Q: How does a small helical binder grip a surface where greasy side chains lie among charges and exposed backbone? That is the problem at this site on the BAH domain of SNT2, an E3 ubiquitin-protein ligase from Saccharomyces cerevisiae.

The target: VLLSANDTIYMISEPAGEPYYVGRVVNFVSKPEFSNTIHEAIKTTSVFPAKFFQVRMNWFYRPRDIQEHVNTFNPRLVYASLHQDICPISSYRGKCSIFHKDEVFDVLPNEKECIIRPNIFYFDELFDRYTLKYYKVY

The starting 88-residue minibinder: SLRERRRRALVKRLERFFLDLLGDEEEARAYVRLVLSLVRRGGLSKEELYRRIYDRIKRDGHEEAAVEFEVNFEFFYRRLMREFRRAR

Predicted complex (target, then binder):
């Protein structure tokens, strides 16, 4: 599969049976064990196989990821974050779409259509895991 | 024209953003002018654009807005550059 920076994608979650993690590709990072090899290959202007790289992800949280008791069912609502991880490319599980709430109705006629359509998510808040605060995203 | 409509829409969105951030129309317009001048000039990296706007917010004494701007910047930048390119 072909991934690019800014793609919004699913990643396998732990434990098995949980909804996939949802995030945006930030960039690609060389694996530590191949850093010297890649450095030498850059000097020769070589093309690098994907097996030498990992993906840096910026996560969007599902309500269940950050709230102990979720009283409102909404499978398409997510929260932006500043949370990043470096993940193996093999964790990739498919592409999705993530829109700001103000923009989601540019692509869907109404909110009910968002709930019906798979693989579309929306947000208007960011959750910061260190401060435990929600920030409005404009 | 289509170009003019897109330019007006960009300005309106930027005004909305800074009004939400700062709560004052006059100040919001000043930040819109700053952002547009920086983007029209060209040649600025994403980080350089962030730093100039952030530093201006801090210099103007808007501490809470500076935090909100930092949190929003990625989404602000993506929307800005998309709309600016469409308005050229």
């Amino acid at each position: 599969v072909l991934l690019s920076a800014n793609d919004t994608i699913y990643m396998i979650s732990e434990p098995a049976g949980e909804p996939y993690y949802v995030g945006r590709v930030v960039n690609f990072v060389s694996k530590p064990e191949f850093s010297n090899t890649i450095h030498e290959a850059i000097k020769t202007t070589s093309v690098f196989p994907a097996k030498f790289f990992q993906v840096r992800m910026n996560w969007f949280y599902r309500p269940r990821d950050i709230q102990e008791h979720v009283n409102t069912f909404n499978p398409r609502l997510v929260y932006a974050s500043l949370h990043q991880d470096i993940c193996p490319i093999s964790s990739y599980r498919g592409k999705c779409s993530i829109f700001h709430k103000d923009e989601v109705f540019d692509v869907l006629p109404n909110e009910k259509e968002c709930i019906i359509r798979p693989n579309i998510f929306y947000f208007d808040e960011l959750f910061d895991r260190y401060t435990l605060k929600y920030y409005k995203v404009y | 024209s289509l170009r003019e409509r897109r330019r007006r829409a960009l300005v309106k969105r930027l005004e909305r953003f800074f009004l939400d951030l700062l709560g004052d129309e006059e100040e919001a317009r000043a930040y819109v002018r700053l952002v547009l001048s920086l983007v029209r000039r060209g040649g600025l990296s994403k980080e350089e654009l962030y730093r100039r706007i952030y530093d201006r917010i801090k210099r103007d004494g808007h501490e809470e807005a500076a935090v909100e701007f930092e949190v929003n910047f990625e989404f602000f930048y993506r929307r800005l550059m998309r709309e600016f390119r469409r308005a050229r």

A: In general, it has to cover the nonpolar surface while finding partners for any polar groups it buries. This binder approaches with its first and fourth helices. Every structure and effect described here comes from computational prediction, not measurement.

Q: What happens with tyrosine in place of Asp20 and valine in place of Arg78 in the binder?

A: Predicted affinity is lower. Position 20, on helix 1, still rests against target Tyr138. On helix 4, valine hardly reaches target Asn6 and Arg24, whereas arginine lies against both and hydrogen bonds to Asn6. Binder Phe17, Val67 and Glu68 also lose contacts. Either replacement could be responsible, and the starting sequence remains the working design.

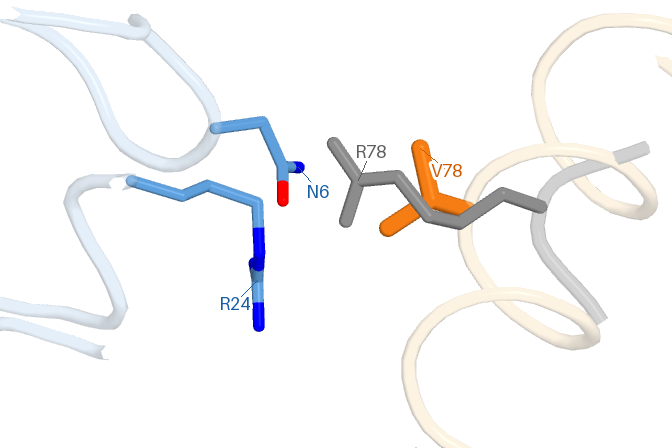
Valine (orange) in place of Arg78 (gray), with target Asn6 and Arg24 in blue. Each close-up shows one of several predicted models, with close polar atoms joined by dashes; the text follows the consensus of the predictions, so the two can differ.

Q: And glutamine in place of Arg79?

A: This mutant is expected to be a much weaker binder, with no reliable placement on the target. Arg79, on helix 4, forms a salt bridge with target Glu103 and a hydrogen bond to the backbone of target Tyr138. Shorter, neutral glutamine probably cannot fill that role.

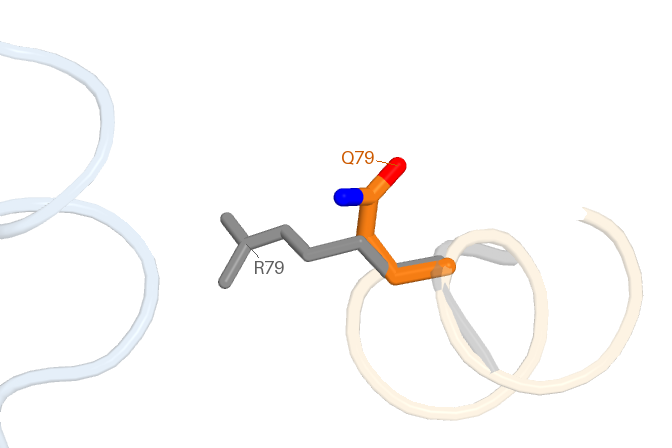
Glutamine in place of Arg79, with the earlier binder overlaid on the new pose.

Q: What about lysine in place of Asp20?

A: Predicted affinity is essentially unchanged, so the working design stays. Lysine touches target Tyr138 as aspartate does. Elsewhere, binder Glu74 gains a salt bridge to target Arg24 while binder Arg78 and Arg82 lose contacts, changes that may cancel.

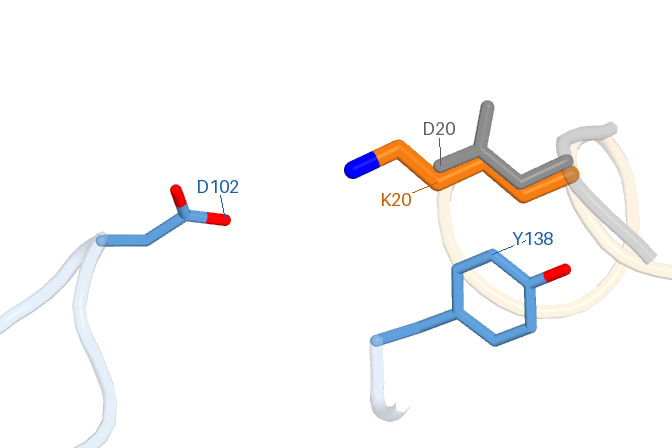
Lysine in place of Asp20, with target Asp102 and Tyr138.

Q: How does glutamate in place of Phe75 fare?

A: It is expected to hurt badly, and the binder's position becomes uncertain. Phe75 projects from helix 4 against target Ala80, Phe123 and Val137. A carboxylate in that nonpolar patch would presumably shed water and get little in return.

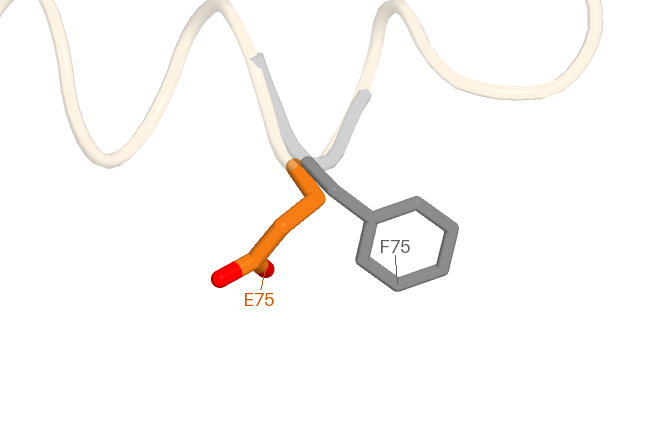
Glutamate in place of Phe75, with the earlier binder superimposed on the new pose.

Q: Suppose there is methionine in place of Asn72 and glutamine in place of Phe75?

A: Predicted affinity is far lower, and no convincing complex emerges. Asn72, on helix 4, hydrogen bonds to the target backbone at Lys136 and Tyr138. Methionine is poorly equipped for that, and glutamine removes the aromatic ring nearby, but their shares of the loss cannot be separated.

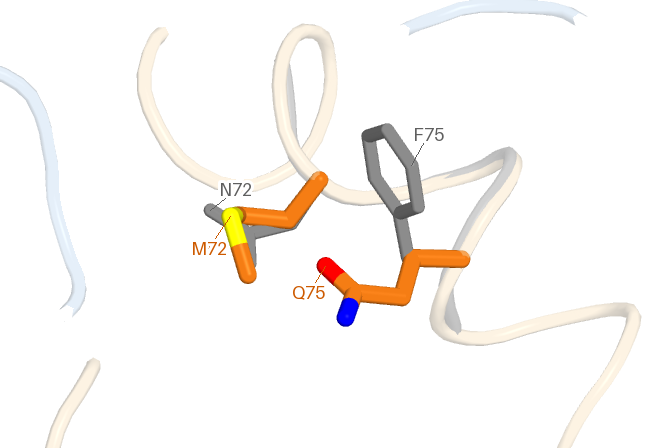
Methionine in place of Asn72 and glutamine in place of Phe75, with the earlier binder overlaid on the new pose.

Q: What of lysine in place of Asp20 together with methionine in place of Val71?

A: This mutant is expected to be a stronger binder and becomes the working design. Lys20 stays against target Tyr138. On helix 4, methionine keeps valine's contacts with target Leu126 and Tyr135 and extends to target Asp128. Since the lysine alone makes little difference, the gain probably comes from methionine's longer, flexible side chain covering more surface.

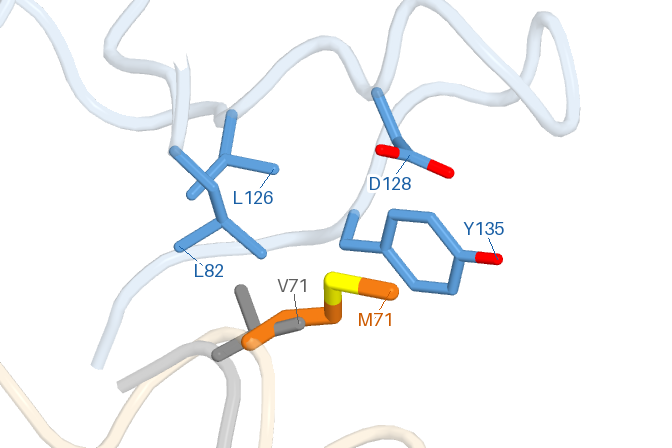
Methionine in place of Val71, with target Leu82, Leu126, Asp128 and Tyr135.

Q: What does isoleucine in place of Leu21 do?

A: It is expected to help slightly and is carried forward. Leucine, on helix 1, only grazes target Tyr138, while isoleucine settles against it. Branching closer to the backbone may give a better fit.

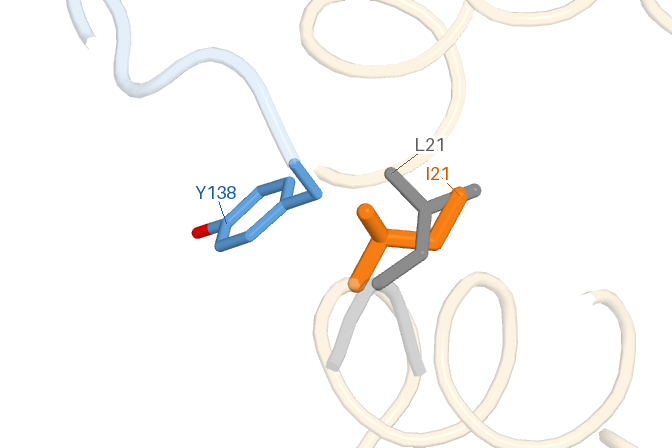
Isoleucine in place of Leu21, with target Tyr138.

Q: And arginine in place of Lys20?

A: Predicted affinity is slightly higher, and Arg20 joins the working design. Position 20 still meets target Tyr138, so the benefit may be indirect. Binder Arg13 gains a salt bridge to target Asp102, and both it and binder Phe76 now touch target Tyr138. In exchange, binder Ile21 and Glu68 let go of that tyrosine, and binder Phe75 leaves target Phe60.

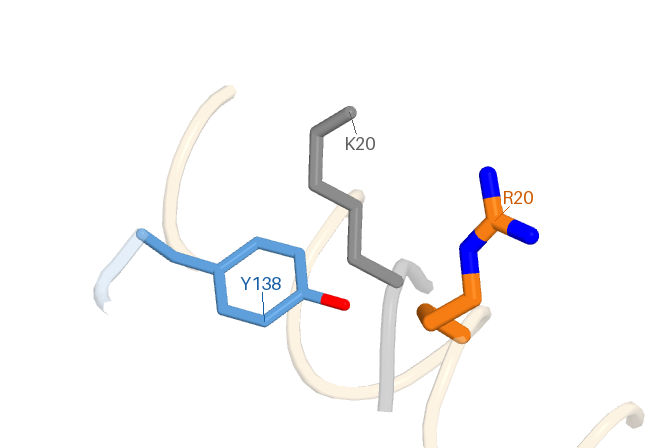
Arginine in place of Lys20, with target Tyr138.

Q: How about serine in place of Arg13?

A: That is expected to hurt, so Arg13 stays. Serine, on helix 1, makes no lasting contact, apparently being too short to reach target Asp102 or Tyr138. Binder Arg20 takes over the salt bridge and some contacts with the tyrosine return, but binder Met71 slips off target Leu126 and Asp128.

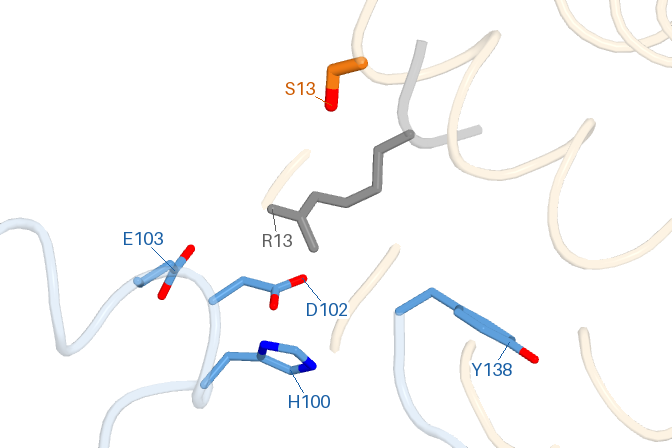
Serine in place of Arg13, with target His100, Asp102, Glu103 and Tyr138.

Q: What follows from isoleucine in place of Val67 and glutamine in place of Met71?

A: A far weaker binder is expected, with no dependable pose. In the working design, both helix 4 residues touch target Tyr135, and Met71 also covers target Leu82, Leu126 and Asp128. A polar amide may suit this mostly greasy surface poorly, though the bulkier isoleucine could contribute.

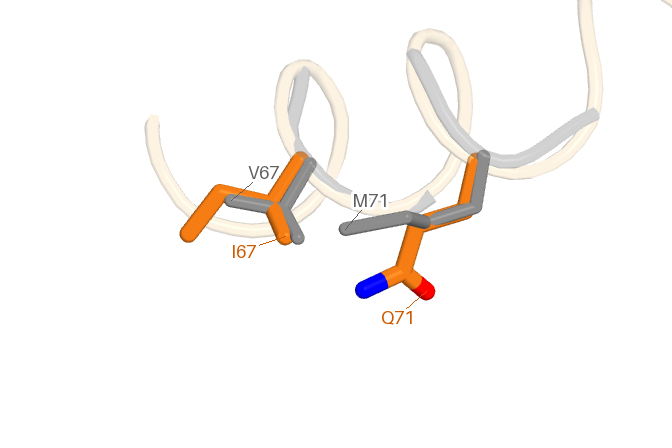
Isoleucine in place of Val67 and glutamine in place of Met71, with the earlier binder overlaid on the new pose.

Q: And leucine in place of Phe75?

A: Predicted affinity is much lower, and the docking is uncertain. Leucine is nonpolar, yet like glutamate it is a poor substitute. The patch at target Ala80, Phe123 and Val137 seems to need the ring's size and flat shape as well as its hydrophobicity.

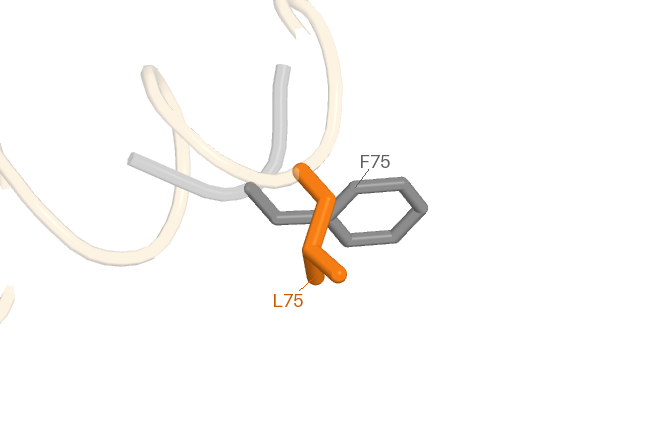
Leucine in place of Phe75, with the earlier binder superimposed on the new pose.

Q: What is the effect of tryptophan in place of Glu68?

A: It is expected to hurt severely, leaving no trustworthy pose. Glu68, on helix 4, only brushes target Tyr135 and Lys136 in the working design, so lost contacts do not explain this. The large indole may simply lack room.

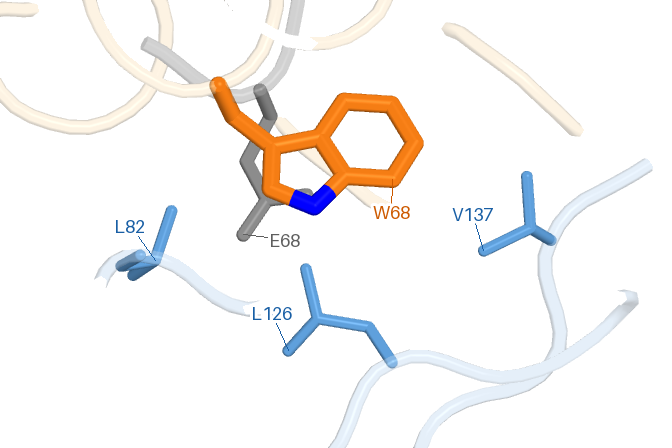
Tryptophan in place of Glu68, with target Leu82, Leu126 and Val137 and the earlier binder overlaid on the new pose.

Q: What about tyrosine in place of Arg13?

A: The mutant has lower predicted affinity. Tyrosine hydrogen bonds to the backbone of target Tyr138, and the salt bridge to target Asp102 again passes to binder Arg20. Binder Met71 loses target Leu82, Leu126 and Asp128. Together with the serine result, this suggests that Arg13 helps seat the wider interface.

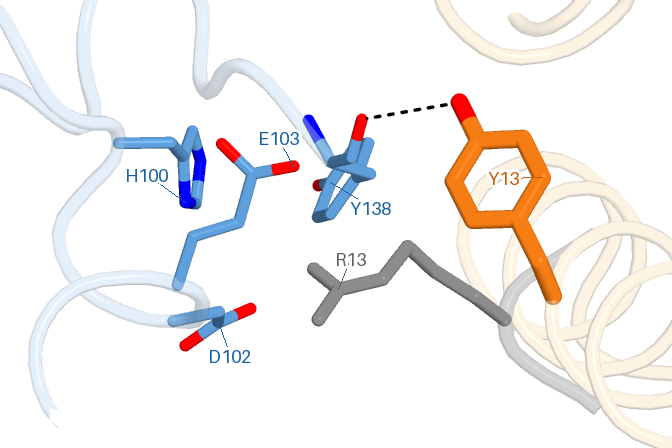
Tyrosine in place of Arg13, with target His100, Asp102, Glu103 and Tyr138.

Q: Suppose the mutant has isoleucine in place of Arg13 and glutamate in place of Arg78?

A: It is expected to be a much weaker binder. Isoleucine keeps none of arginine's hold on target Asp102 and Tyr138. Glutamate removes the like-charge pairing with target Arg24, but scarcely reaches that residue and loses the hydrogen bond to target Asn6. Both replacements may contribute.

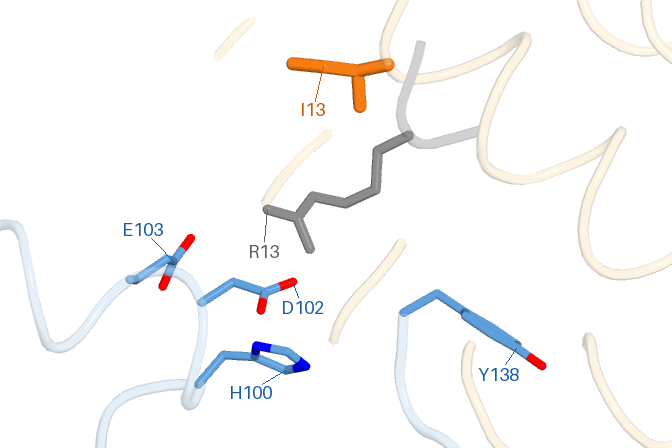
Isoleucine in place of Arg13, with target His100, Asp102, Glu103 and Tyr138.

Q: How do tryptophan in place of Arg20 and glutamate in place of Met71 fare?

A: Predicted affinity is far lower, and the binder cannot be placed with confidence. Glutamate would bring negative charge to the target's leucines and Asp128, while tryptophan might crowd target Tyr138, where arginine rests. This mutant does not distinguish the two explanations.

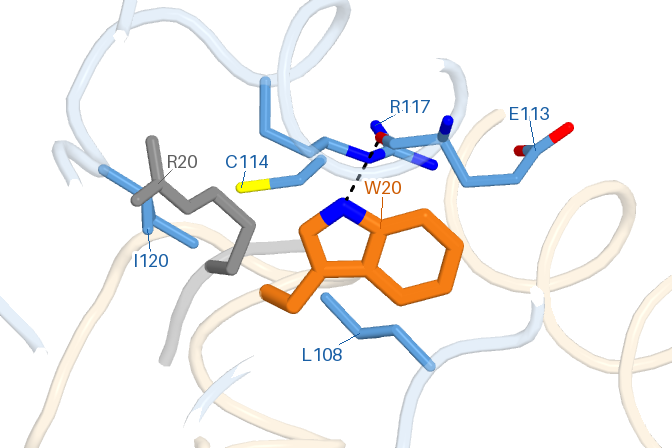
Tryptophan in place of Arg20, with target Leu108, Glu113, Cys114, Arg117 and Ile120 and the earlier binder overlaid on the new pose.

Q: And histidine in place of Arg78?

A: This replacement is expected to hurt. Histidine touches target Asn6 without arginine's hydrogen bond and no longer meets target Arg24, while binder Met71 loses target Asp128. Arginine's reach and hydrogen bonding seem to outweigh the nearby positive charge, which also fits the mutants carrying valine or glutamate here.

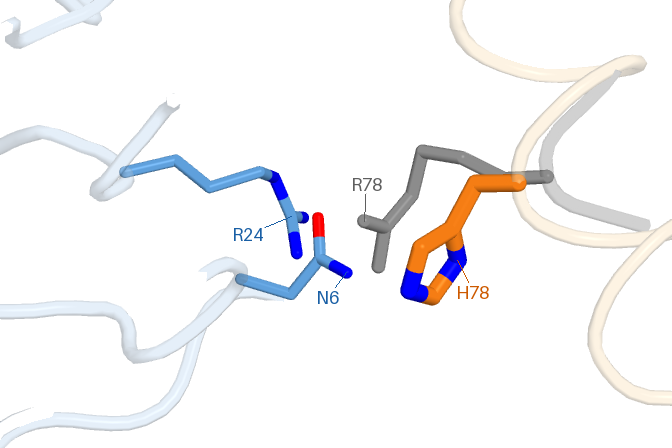
Histidine in place of Arg78, with target Asn6 and Arg24.

Q: What does glutamine in place of Asn72 do?

A: It lowers predicted affinity sharply and leaves the pose in doubt. The amide is retained but sits one methylene farther out. The hydrogen bonds to the target backbone at Lys136 and Tyr138 probably depend on asparagine's exact length.

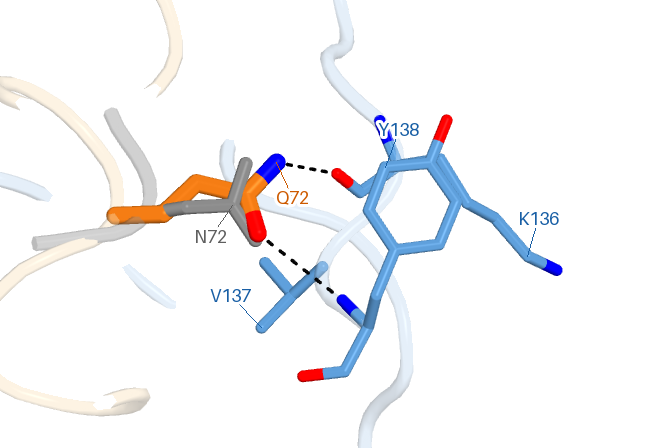
Glutamine in place of Asn72, with target Lys136, Val137 and Tyr138.

Q: What about methionine in place of Arg20?

A: A much weaker binder is expected, without a well-defined complex. Arginine's contact with target Tyr138 does not explain so large a drop. Aspartate, lysine and arginine are all tolerated here, so the position may prefer a charged, water-friendly side chain.

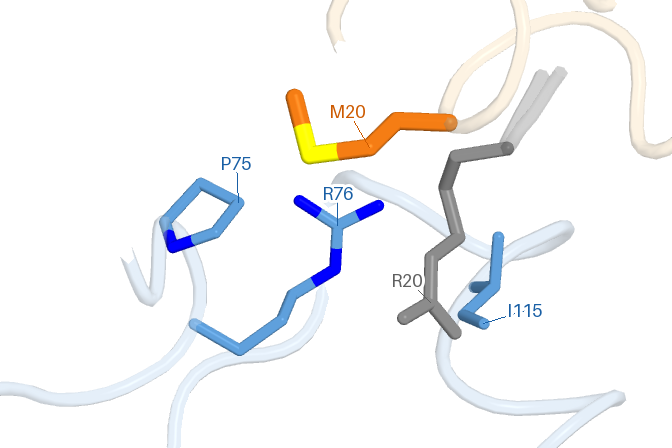
Methionine in place of Arg20, with target Pro75, Arg76 and Ile115 and the earlier binder overlaid on the new pose.

Q: Which design comes out best overall?

A: It has arginine in place of Asp20, isoleucine in place of Leu21 and methionine in place of Val71. Its predicted affinity is far higher than that of the starting design, although confidence in the modelled interface is only moderate.

Its sequence: SLRERRRRALVKRLERFFLRILGDEEEARAYVRLVLSLVRRGGLSKEELYRRIYDRIKRDGHEEAAVEFEMNFEFFYRRLMREFRRAR

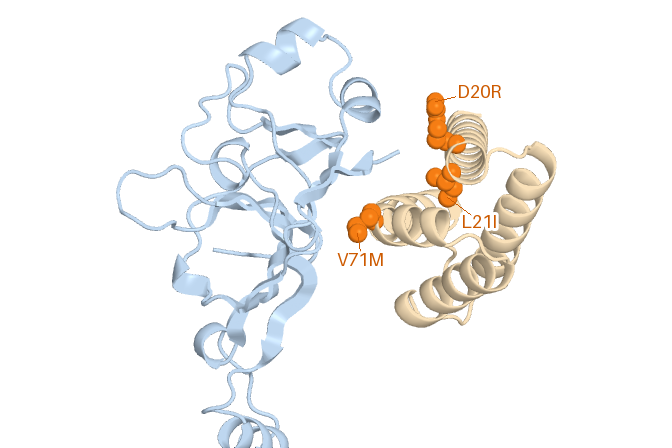
The final complex, with the target pale blue, the binder pale orange and side chains that differ from the start as orange spheres.

Q: So what does this target want from a binder?

A: The predictions favor a closely fitted helix 4. That means an aromatic ring at binder position 75 against target Ala80, Phe123 and Val137, a long nonpolar side chain at 71 over target Leu82, Leu126 and Tyr135, and asparagine at 72 to meet the target backbone. Around this center they favor arginines at binder positions 13, 78 and 79, reaching target Asp102, Asn6 and Glu103 respectively. Near target Tyr138, binder Arg20 and Ile21 each offer a small predicted benefit.

They disfavor polar or acidic groups on the greasy patches, bulky tryptophan at binder position 68, a hydrophobic side chain at 20, and loss of the surrounding arginines. At the center, even replacements that look conservative, such as leucine in place of Phe75 or glutamine in place of Asn72, are expected to hurt greatly.